# Tuning an antibody against the BRD9 bromodomain

The target was the bromodomain of human bromodomain-containing protein 9 (BRD9).

Target sequence: NESTPIQQLLEHFLRQLQRKDPHGFFAFPVTDAIAPGYSMIIKHPMDFGTMKDKIVANEYKSVTEFKADFKLMCDNAMTYNRPDTVYYKLAKKILHAGFKMMSKQ

Starting antibody Fv: VH: QITLKESGPTLVKPTQTLTLTCSFSGFSLSTGDVEAGWIRQPPGKALEWLALILDENKKLHTTSLKTRLTISKDTSKNQVVLTMTNMDPVDTATYYCARSSIGDDESRGGYDIWGQGTTVTVSS VL: ELVLTQPPSVSAAPGQKVTISCSGSSSKFGLLFVSWYQQLPGTAPKLLIYDNDKRLSGIPDRFSGSKSGTSATLGITGLQTGDEADYYCGTINFGLRIGVFGGGTELTVL

Backbone model:
């Protein structure tokens, strides 16, 4: 089946956002096994894999909804992790760069 | 300039535990954002990824050797340590440590610095 | 479990070009970033290409990388006898809990 124009745009955005995460820190859902106490702290988890699934399922009705999930993912990382960690620093960097990239297109 | 050097025994007997140390020079493990990994290569064979460490709570091990491998970071000695239990002659290989950068200006999805490797022979 | 498959060997004459493929066994391959390494005889591997298509500083531009959904490719143009080596693709993804190298490709320059 042919994807819709919004799905095509969002897949493009997602590919560009994921290039900012080459180690795959945000590629799939965080579990309590790898992040102790995560589910007690983060009530609305999000990750690039989940965002991809939502694009495929045509769940995003606008770019604004997609941007909100991207922001949620980054905000979760900056809430759970201390500011001096690689996860916090990367989330902060890609949030800023990602919104800038999406605003130009 | 960042360099890595592997050290440890070159000969171990079957069933013994191997401990290998990767010493970092020119880079502080306590302050730097780095992924450190271990890779081995049996004579004449392909590279086999073994494990990585970012910090004590963030480690990965190759599935086939997960129960035999332990990886840790000793920031006071600026070292990464690999321990492999129950050694067997098939584990004879050259063992490499390597790192990839995770920092803001240097994040890369590949091992850009490797040690020279240390050859470990497992024999009776 | 992800397996990266490379041809066992490739060859070409000096000055020609070759490509080396790296195929992933999982649909997750599309989400992964591929790195390419050169291993000259008797030496440690050396990173050439990271993040699918980015060349490490100091690597000649005749080395290039690309990736599409199921396959990654290392390209080498203007082959030199010094390019004779084993070449490996690899990928590491913490979120997917993946770390793996391909089986390696022996490049012969005839």
């Amino acid at each position: 089946n042919e994807s819709t124009p919004i799905q095509q745009l969002l897949e493009h955005f997602l590919r560009q956002l994921q290039r900012k995460d080459p180690h795959g820190f945000f590629a799939f859902p965080v579990t309590d096994a790898i992040a102790p106490g995560y589910s007690m702290i983060i009530k609305h988890p999000m990750d690039f894999g989940t965002m991809k699934d939502k694009i495929v399922a045509n769940e995003y009705k606008s770019v604004t909804e997609f941007k909100a999930d991207f922001k949620l993912m980054c905000d979760n990382a900056m809430t759970y992790n201390r500011p001096d960690t690689v996860y916090y620093k990367l989330a902060k960097k890609i949030l800023h760069a990602g919104f800038k990239m999406m605003s130009k297109q | 300039q960042i360099t890595l050097k592997e050290s440890g025994p070159t000969l171990v007997k079957p069933t013994q535990t191997l401990t290998l140390t990767c010493s970092f020079s020119g880079f502080s493990l306590s302050t730097g954002d780095v992924e450190a990994g271990w890779i081995r290569q049996p004579p004449g064979k392909a590279l086999e990824w073994l494990a990585l460490i970012l910090d004590e709570n963030k480690k990965l091990h190759t599935t086939s050797l997960k129960t035999r491998l332990t990886i840790s970071k000793d920031t006071s000695k600026n070292q990464v340590v690999l321990t492999m239990t129950n050694m067997d002659p098939v584990d004879t290989a050259t063992y490499y440590c390597a790192r990839s950068s995770i920092g803001d200006d240097e994040s890369r999805g590949g091992y850009d610095i490797w040690g020279q490797g240390t050859t470990v022979t497992v024999s009776s | 479990e992800l397996v990266l498959t490379q041809p066992p060997s490739v060859s070409a004459a000096p000055g020609q070009k070759v490509t080396i493929s790296c195929s992933g066994s999982s649909s997750k391959f599309g989400l992964l970033f591929v790195s390419w390494y050169q291993q000259l005889p008797g030496t440690a591997p050396k990173l050439l290409i990271y993040d699918n298509d980015k060349r490490l500083s100091g690597i000649p531009d005749r080395f290039s990388g690309s990736k599409s959904g199921t396959s990654a490719t290392l390209g080498i143009t203007g082959l030199q006898t010094g390019d004779e080596a084993d070449y490996y693709c690899g990928t590491i993804n913490f979120g997917l809990r993946i770390g793996v190298f391909g089986g390696g490709t022996e490049l012969t320059v005839l």

Every structure and outcome here was predicted by computation, and none rests on a binding measurement.

## 1. L:F33→Y

The first mutation added a hydroxyl to L:F33, whose ring in CDR-L1 lay against the target's Q18, R19 and P22. (H: and L: mark the antibody's heavy and light chains, each numbered sequentially; target residues have no prefix.)

The variant ranked far worse than its parent, the best design so far, and could not be placed reliably on the target. The ring's snug site may have had little room for a polar tip.

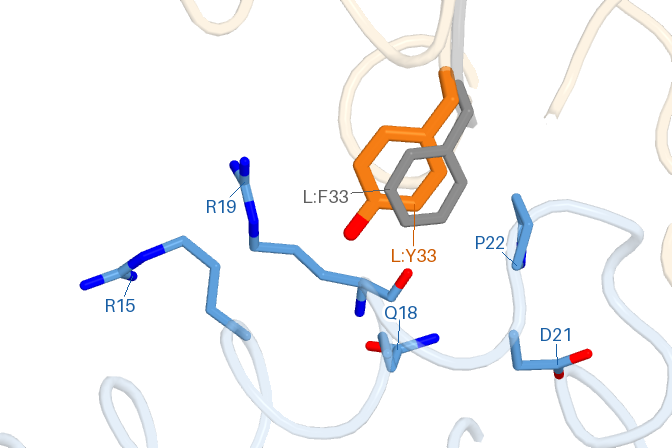
L:F33→Y, with the old side chain in gray, the new one in orange and target residues R15, Q18, R19, D21 and P22 in blue. Only one of the repeated predictions is pictured each time, with dashes for its possible hydrogen bonds; the discussion ignores those that don't recur across predictions.

## 2. H:S101→V

In CDR-H3, H:S101 made a backbone hydrogen bond with H23. With valine there, the design ranked about the same, and the parent stayed.

The bond survived, as suits a contact through the backbone. New contacts with I34 and Y87 may have offset the loss of those from H:D33 to V86 and K89, and from H:E35 to H23.

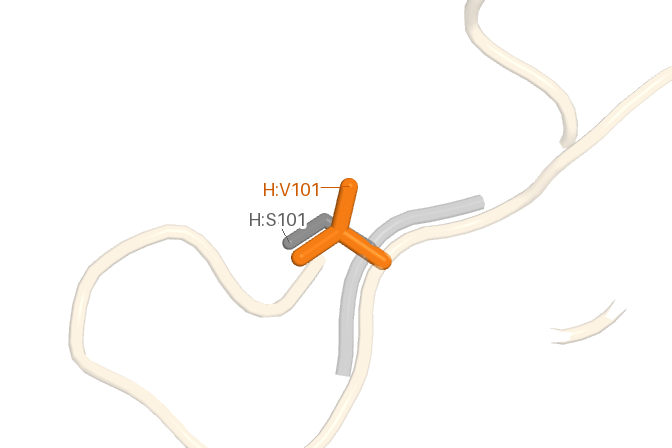
H:S101→V, with no target residue close enough to be drawn.

## 3. L:L96→F

L:L96, a CDR-L3 residue resting on F28, became phenylalanine. The variant was expected to bind about as well as the parent and was not kept.

The larger ring reached A27 as well as F28, but nearby L:F94 left F25 and L:G95 lost its backbone bond to G24. The loop appeared to trade one set of contacts for another.

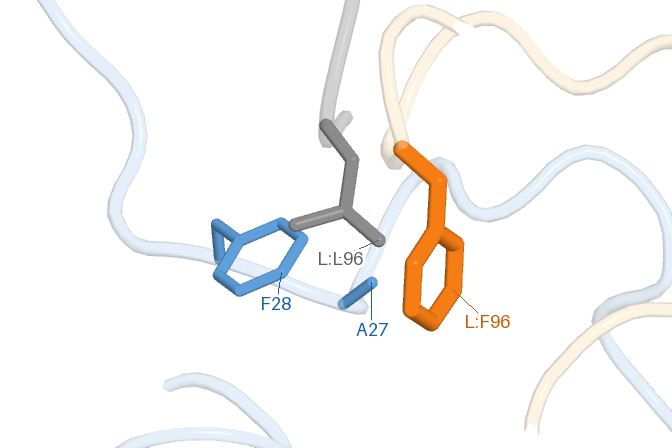
L:L96→F beside target residues A27 and F28.

## 4. L:F94→L

Leucine replaced L:F94, which leaned on F25 and shared a backbone-to-backbone hydrogen bond with H23. This variant ranked worse.

The leucine only grazed H23 and I34, and both original interactions were gone, along with heavy-chain links to K89 and K93. The aromatic ring probably helped hold CDR-L3 where its backbone could pair with the target's.

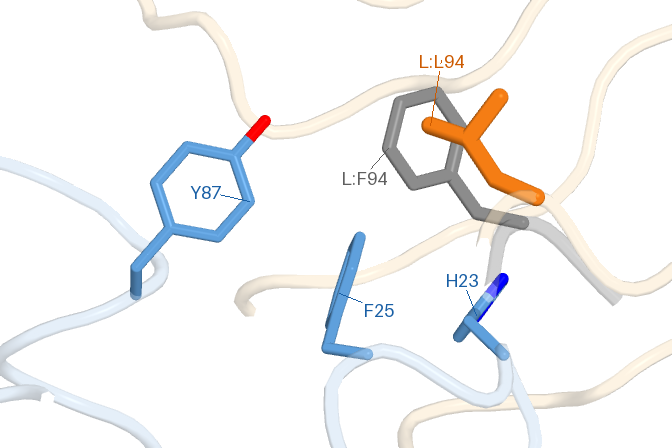
L:F94→L with target residues H23, F25 and Y87.

## 5. H:R108→N

H:R108 in CDR-H3, another backbone hydrogen-bond partner of H23, was changed to asparagine. The result was expected to be a far weaker binder.

No dependable binding arrangement emerged. A backbone contact alone does not explain such a dependence on the side chain, though arginine may have supported the loop's shape.

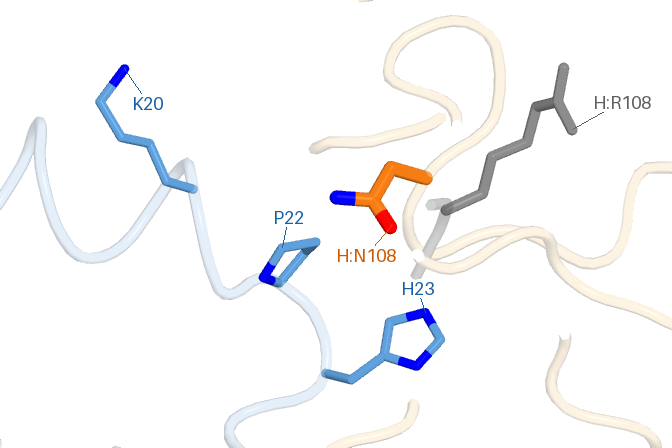
H:R108→N near target residues K20, P22 and H23.

## 6. L:F33→V

This mutation put a small, branched valine where L:F33 covered Q18, R19 and P22. It ranked far worse, and the antibody's position on the target became uncertain.

Valine is hydrophobic but probably too short to span that patch. Together with tyrosine, it suggested that both size and a nonpolar surface mattered here.

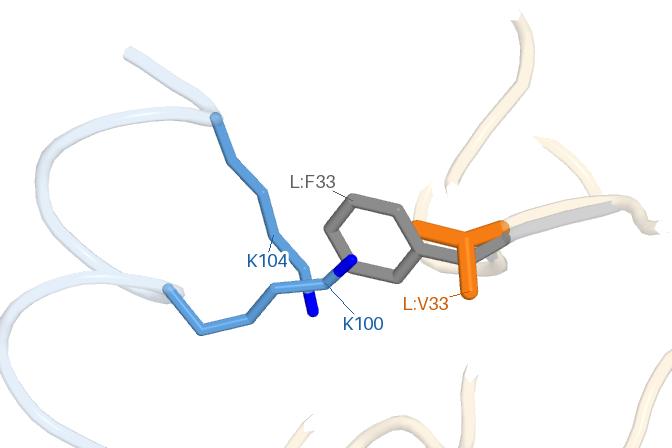
L:F33→V, with the old binder laid onto the new pose and target residues K100 and K104 drawn.

## 7. H:E35→L

H:E35 in CDR-H1 formed a hydrogen bond with H23. Swapping it for leucine gave a variant that ranked far better and became the parent.

Leucine packed against H23, which now hydrogen-bonded to H:S100 and lost its contacts with H:S101 and H:I102. Farther away, H:L54 met Y87 and L:D51 gained a backbone bond with R19. Burying a carboxylate costs favorable interactions with water, so the histidine was probably better served by a nonpolar neighbor and a neutral hydrogen-bond partner.

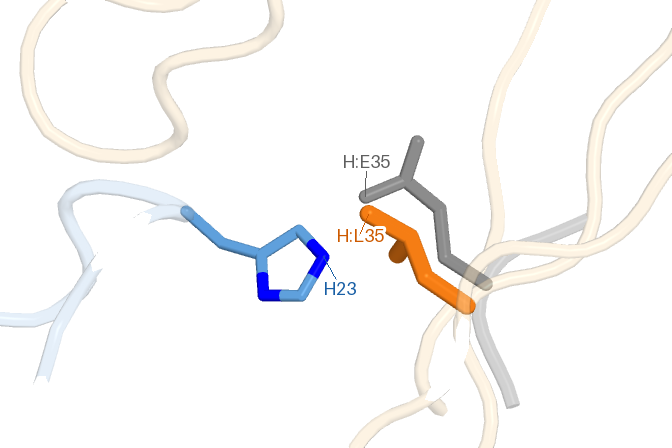
H:E35→L next to target residue H23.

## 8. H:G109→S

With H:E35→L in place, serine replaced H:G109, a CDR-H3 residue that only brushed P22 and H23. The ranking hardly moved, so glycine stayed.

Serine settled against P22 while L:D51 lost its contact there. Likewise, H:I102 gained H23 but gave up F25, and these exchanges may have roughly cancelled.

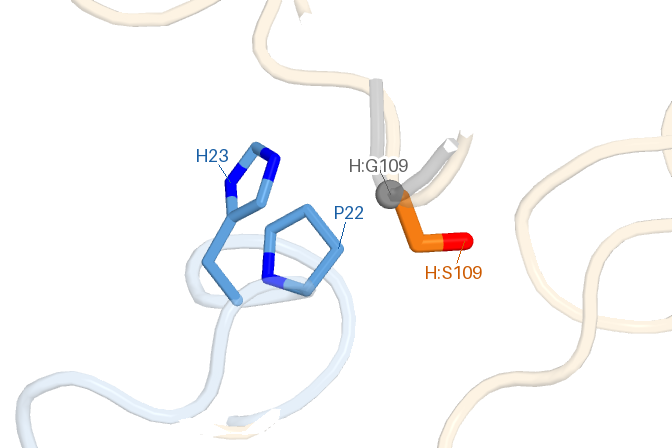
H:G109→S beside target residues P22 and H23.

## 9. H:S101→D

H:S101, by now in only glancing contact with H23, became a negatively charged aspartate. This variant ranked level with the parent and was set aside.

Aspartate stayed just as peripheral, while H:I102 exchanged packing on F25 for a backbone bond with K93. As with valine, the side chain seemed too far from the target to matter much.

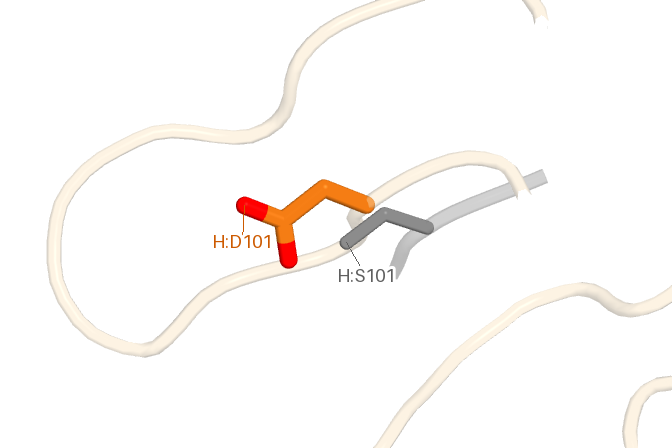
H:S101→D, with no target residue near enough to show.

## 10. L:F33→L

Leucine was next to replace the L:F33 ring over Q18, R19 and P22. The prediction was for a weaker binder.

Leucine kept R19 and P22 but missed Q18, and the contacts of L:D51 with P22 and H:L54 with Y87 also disappeared. A broad, flat ring apparently covered this junction of helix and loop better than an aliphatic side chain.

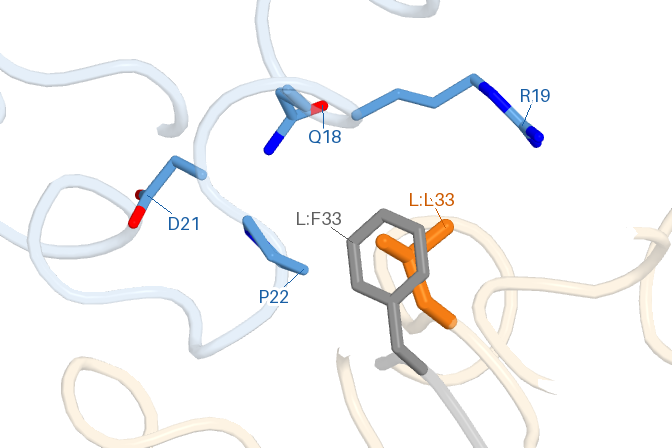
L:F33→L among target residues Q18, R19, D21 and P22.

## 11. L:F33→Y

Tyrosine returned, this time in the parent carrying H:E35→L, where L:F33 still touched Q18, R19 and P22. The variant ranked worse, a milder drop than before.

Tyrosine packed against R19 and P22 and hydrogen-bonded to the backbone of R19. However, it lost Q18, and L:D51 lost its own bond with R19. Accommodating the hydroxyl seemingly cost more than the new bond returned.

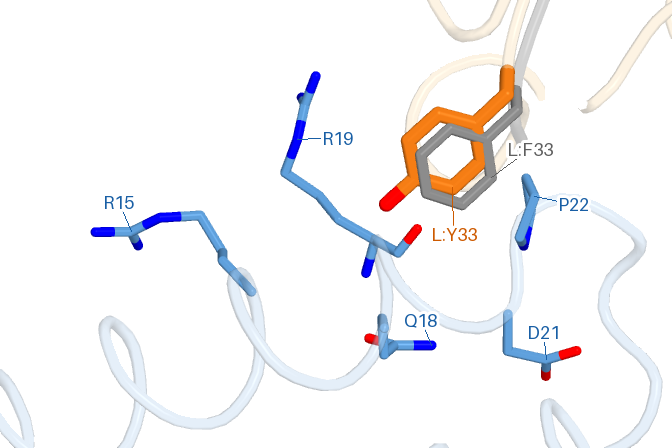
L:F33→Y with target residues R15, Q18, R19, D21 and P22.

## 12. H:K58→A

In CDR-H2, H:K58 lay along I34 and Y87. Trimmed to alanine, the design ranked slightly better and took over as the parent.

Alanine scarcely reached Y87, and nothing was gained elsewhere, so the contacts do not explain the improvement. Possibly a flexible, charged lysine was a small burden beside these largely nonpolar residues.

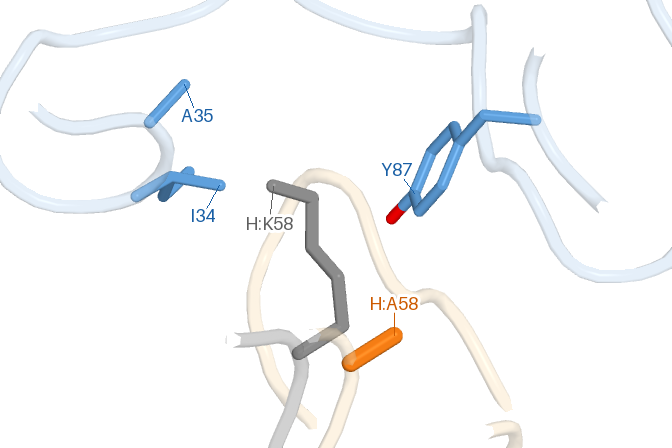
H:K58→A near target residues I34, A35 and Y87.

## 13. H:G109→S

Serine was tried again at H:G109, which still skimmed P22 and H23 in the new parent. Expected binding was essentially unchanged, and the mutation was not carried forward.

Once more, serine gained P22 as L:D51 lost it, and this time H:D104 also lost its backbone bond with K93. The repeat suggested that serine mostly redistributed contacts.

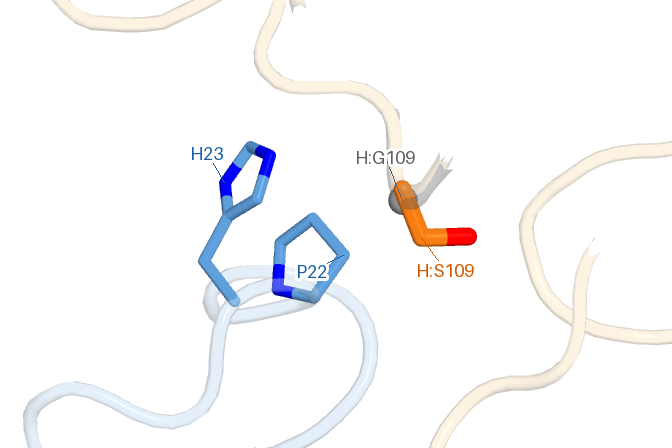
H:G109→S shown with target residues P22 and H23.

## 14. H:I102→L

H:I102 in CDR-H3 sat against F25 and V86 and was changed to its isomer, leucine. Expected to be a slightly stronger binder, this variant became the parent.

Leucine kept F25 and exchanged V86 for H23. H:D104 switched from a backbone bond to a salt bridge with K93, and L:L32 reached F28, while H:D33 let go of V86 and K89. Moving the branch point outward may have improved the fit against H23 and F25.

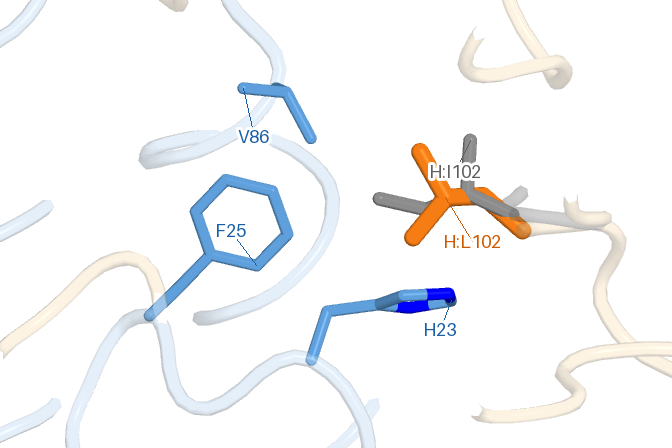
H:I102→L with target residues H23, F25 and V86.

## 15. H:S107→L

H:S107, a CDR-H3 residue at the fringe of P22 and H23, was enlarged to leucine. The variant ranked worse than the parent.

Leucine did pack against P22, and the heavy chain regained contacts with V86, Y87 and K89. But L:K28, L:L31 and L:L32 all came away from F28. The extra bulk may have tilted the antibody at the light chain's expense.

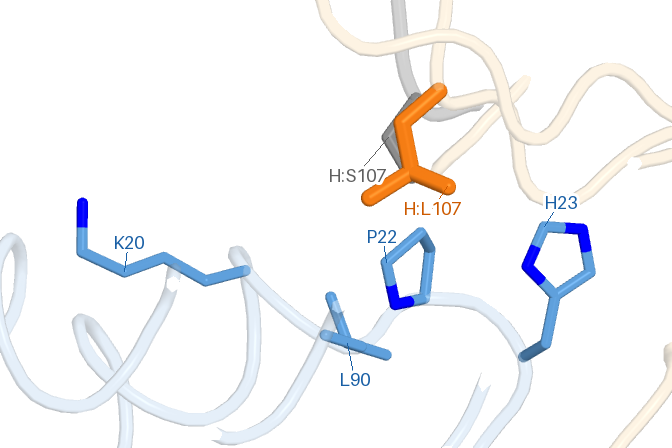
H:S107→L near target residues K20, P22, H23 and L90.

## The resulting design

The best design carried H:E35→L + H:K58→A + H:I102→L. It ranked far better than the start, with a confidently predicted interface. H:E35→L supplied the large step, and the other two each added a little.

Final sequence: VH: QITLKESGPTLVKPTQTLTLTCSFSGFSLSTGDVLAGWIRQPPGKALEWLALILDENAKLHTTSLKTRLTISKDTSKNQVVLTMTNMDPVDTATYYCARSSLGDDESRGGYDIWGQGTTVTVSS VL: ELVLTQPPSVSAAPGQKVTISCSGSSSKFGLLFVSWYQQLPGTAPKLLIYDNDKRLSGIPDRFSGSKSGTSATLGITGLQTGDEADYYCGTINFGLRIGVFGGGTELTVL

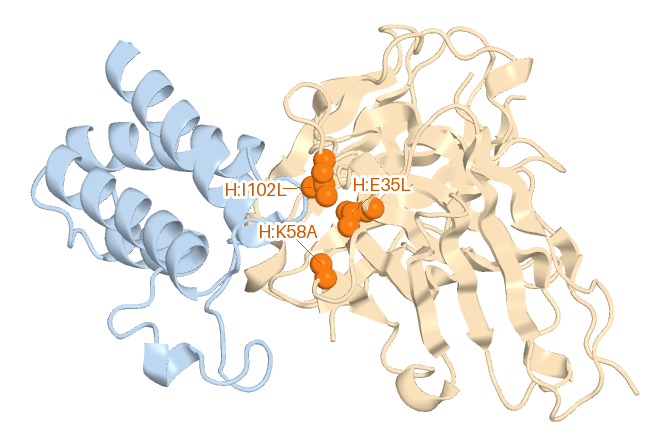
The whole final complex, with the target in pale blue, the binder in pale orange and side chains that differ from the start as orange spheres.

## What this target wants from a binder

The predictions favored an interface centered on the target loop from P22 to F28. Around H23, they preferred leucines at H:35 and H:102, with hydrogen bonds coming from H:S100 and from backbone contacts at H:R108 and L:F94.

They also favored phenylalanine at L:33, covering Q18, R19 and P22, and at L:94, against F25. Light-chain residues including L:L31, L:L32 and L:L96 clustered around F28, with phenylalanine tolerated at L:96. Modelled salt bridges joined L:D53 to R19 and H:D104 to K93, though neither was tested directly. Alanine was marginally preferred to lysine at H:58, while the mutations tried at H:101 and H:109 made little difference.

The changes to avoid, by these predictions, were glutamate at H:35 beside H23, smaller side chains at L:33 or L:94, a hydroxyl on the L:33 ring, asparagine at H:108 and a bulky leucine at H:107. An added contact was worth little when it displaced others around R19, F25 or F28.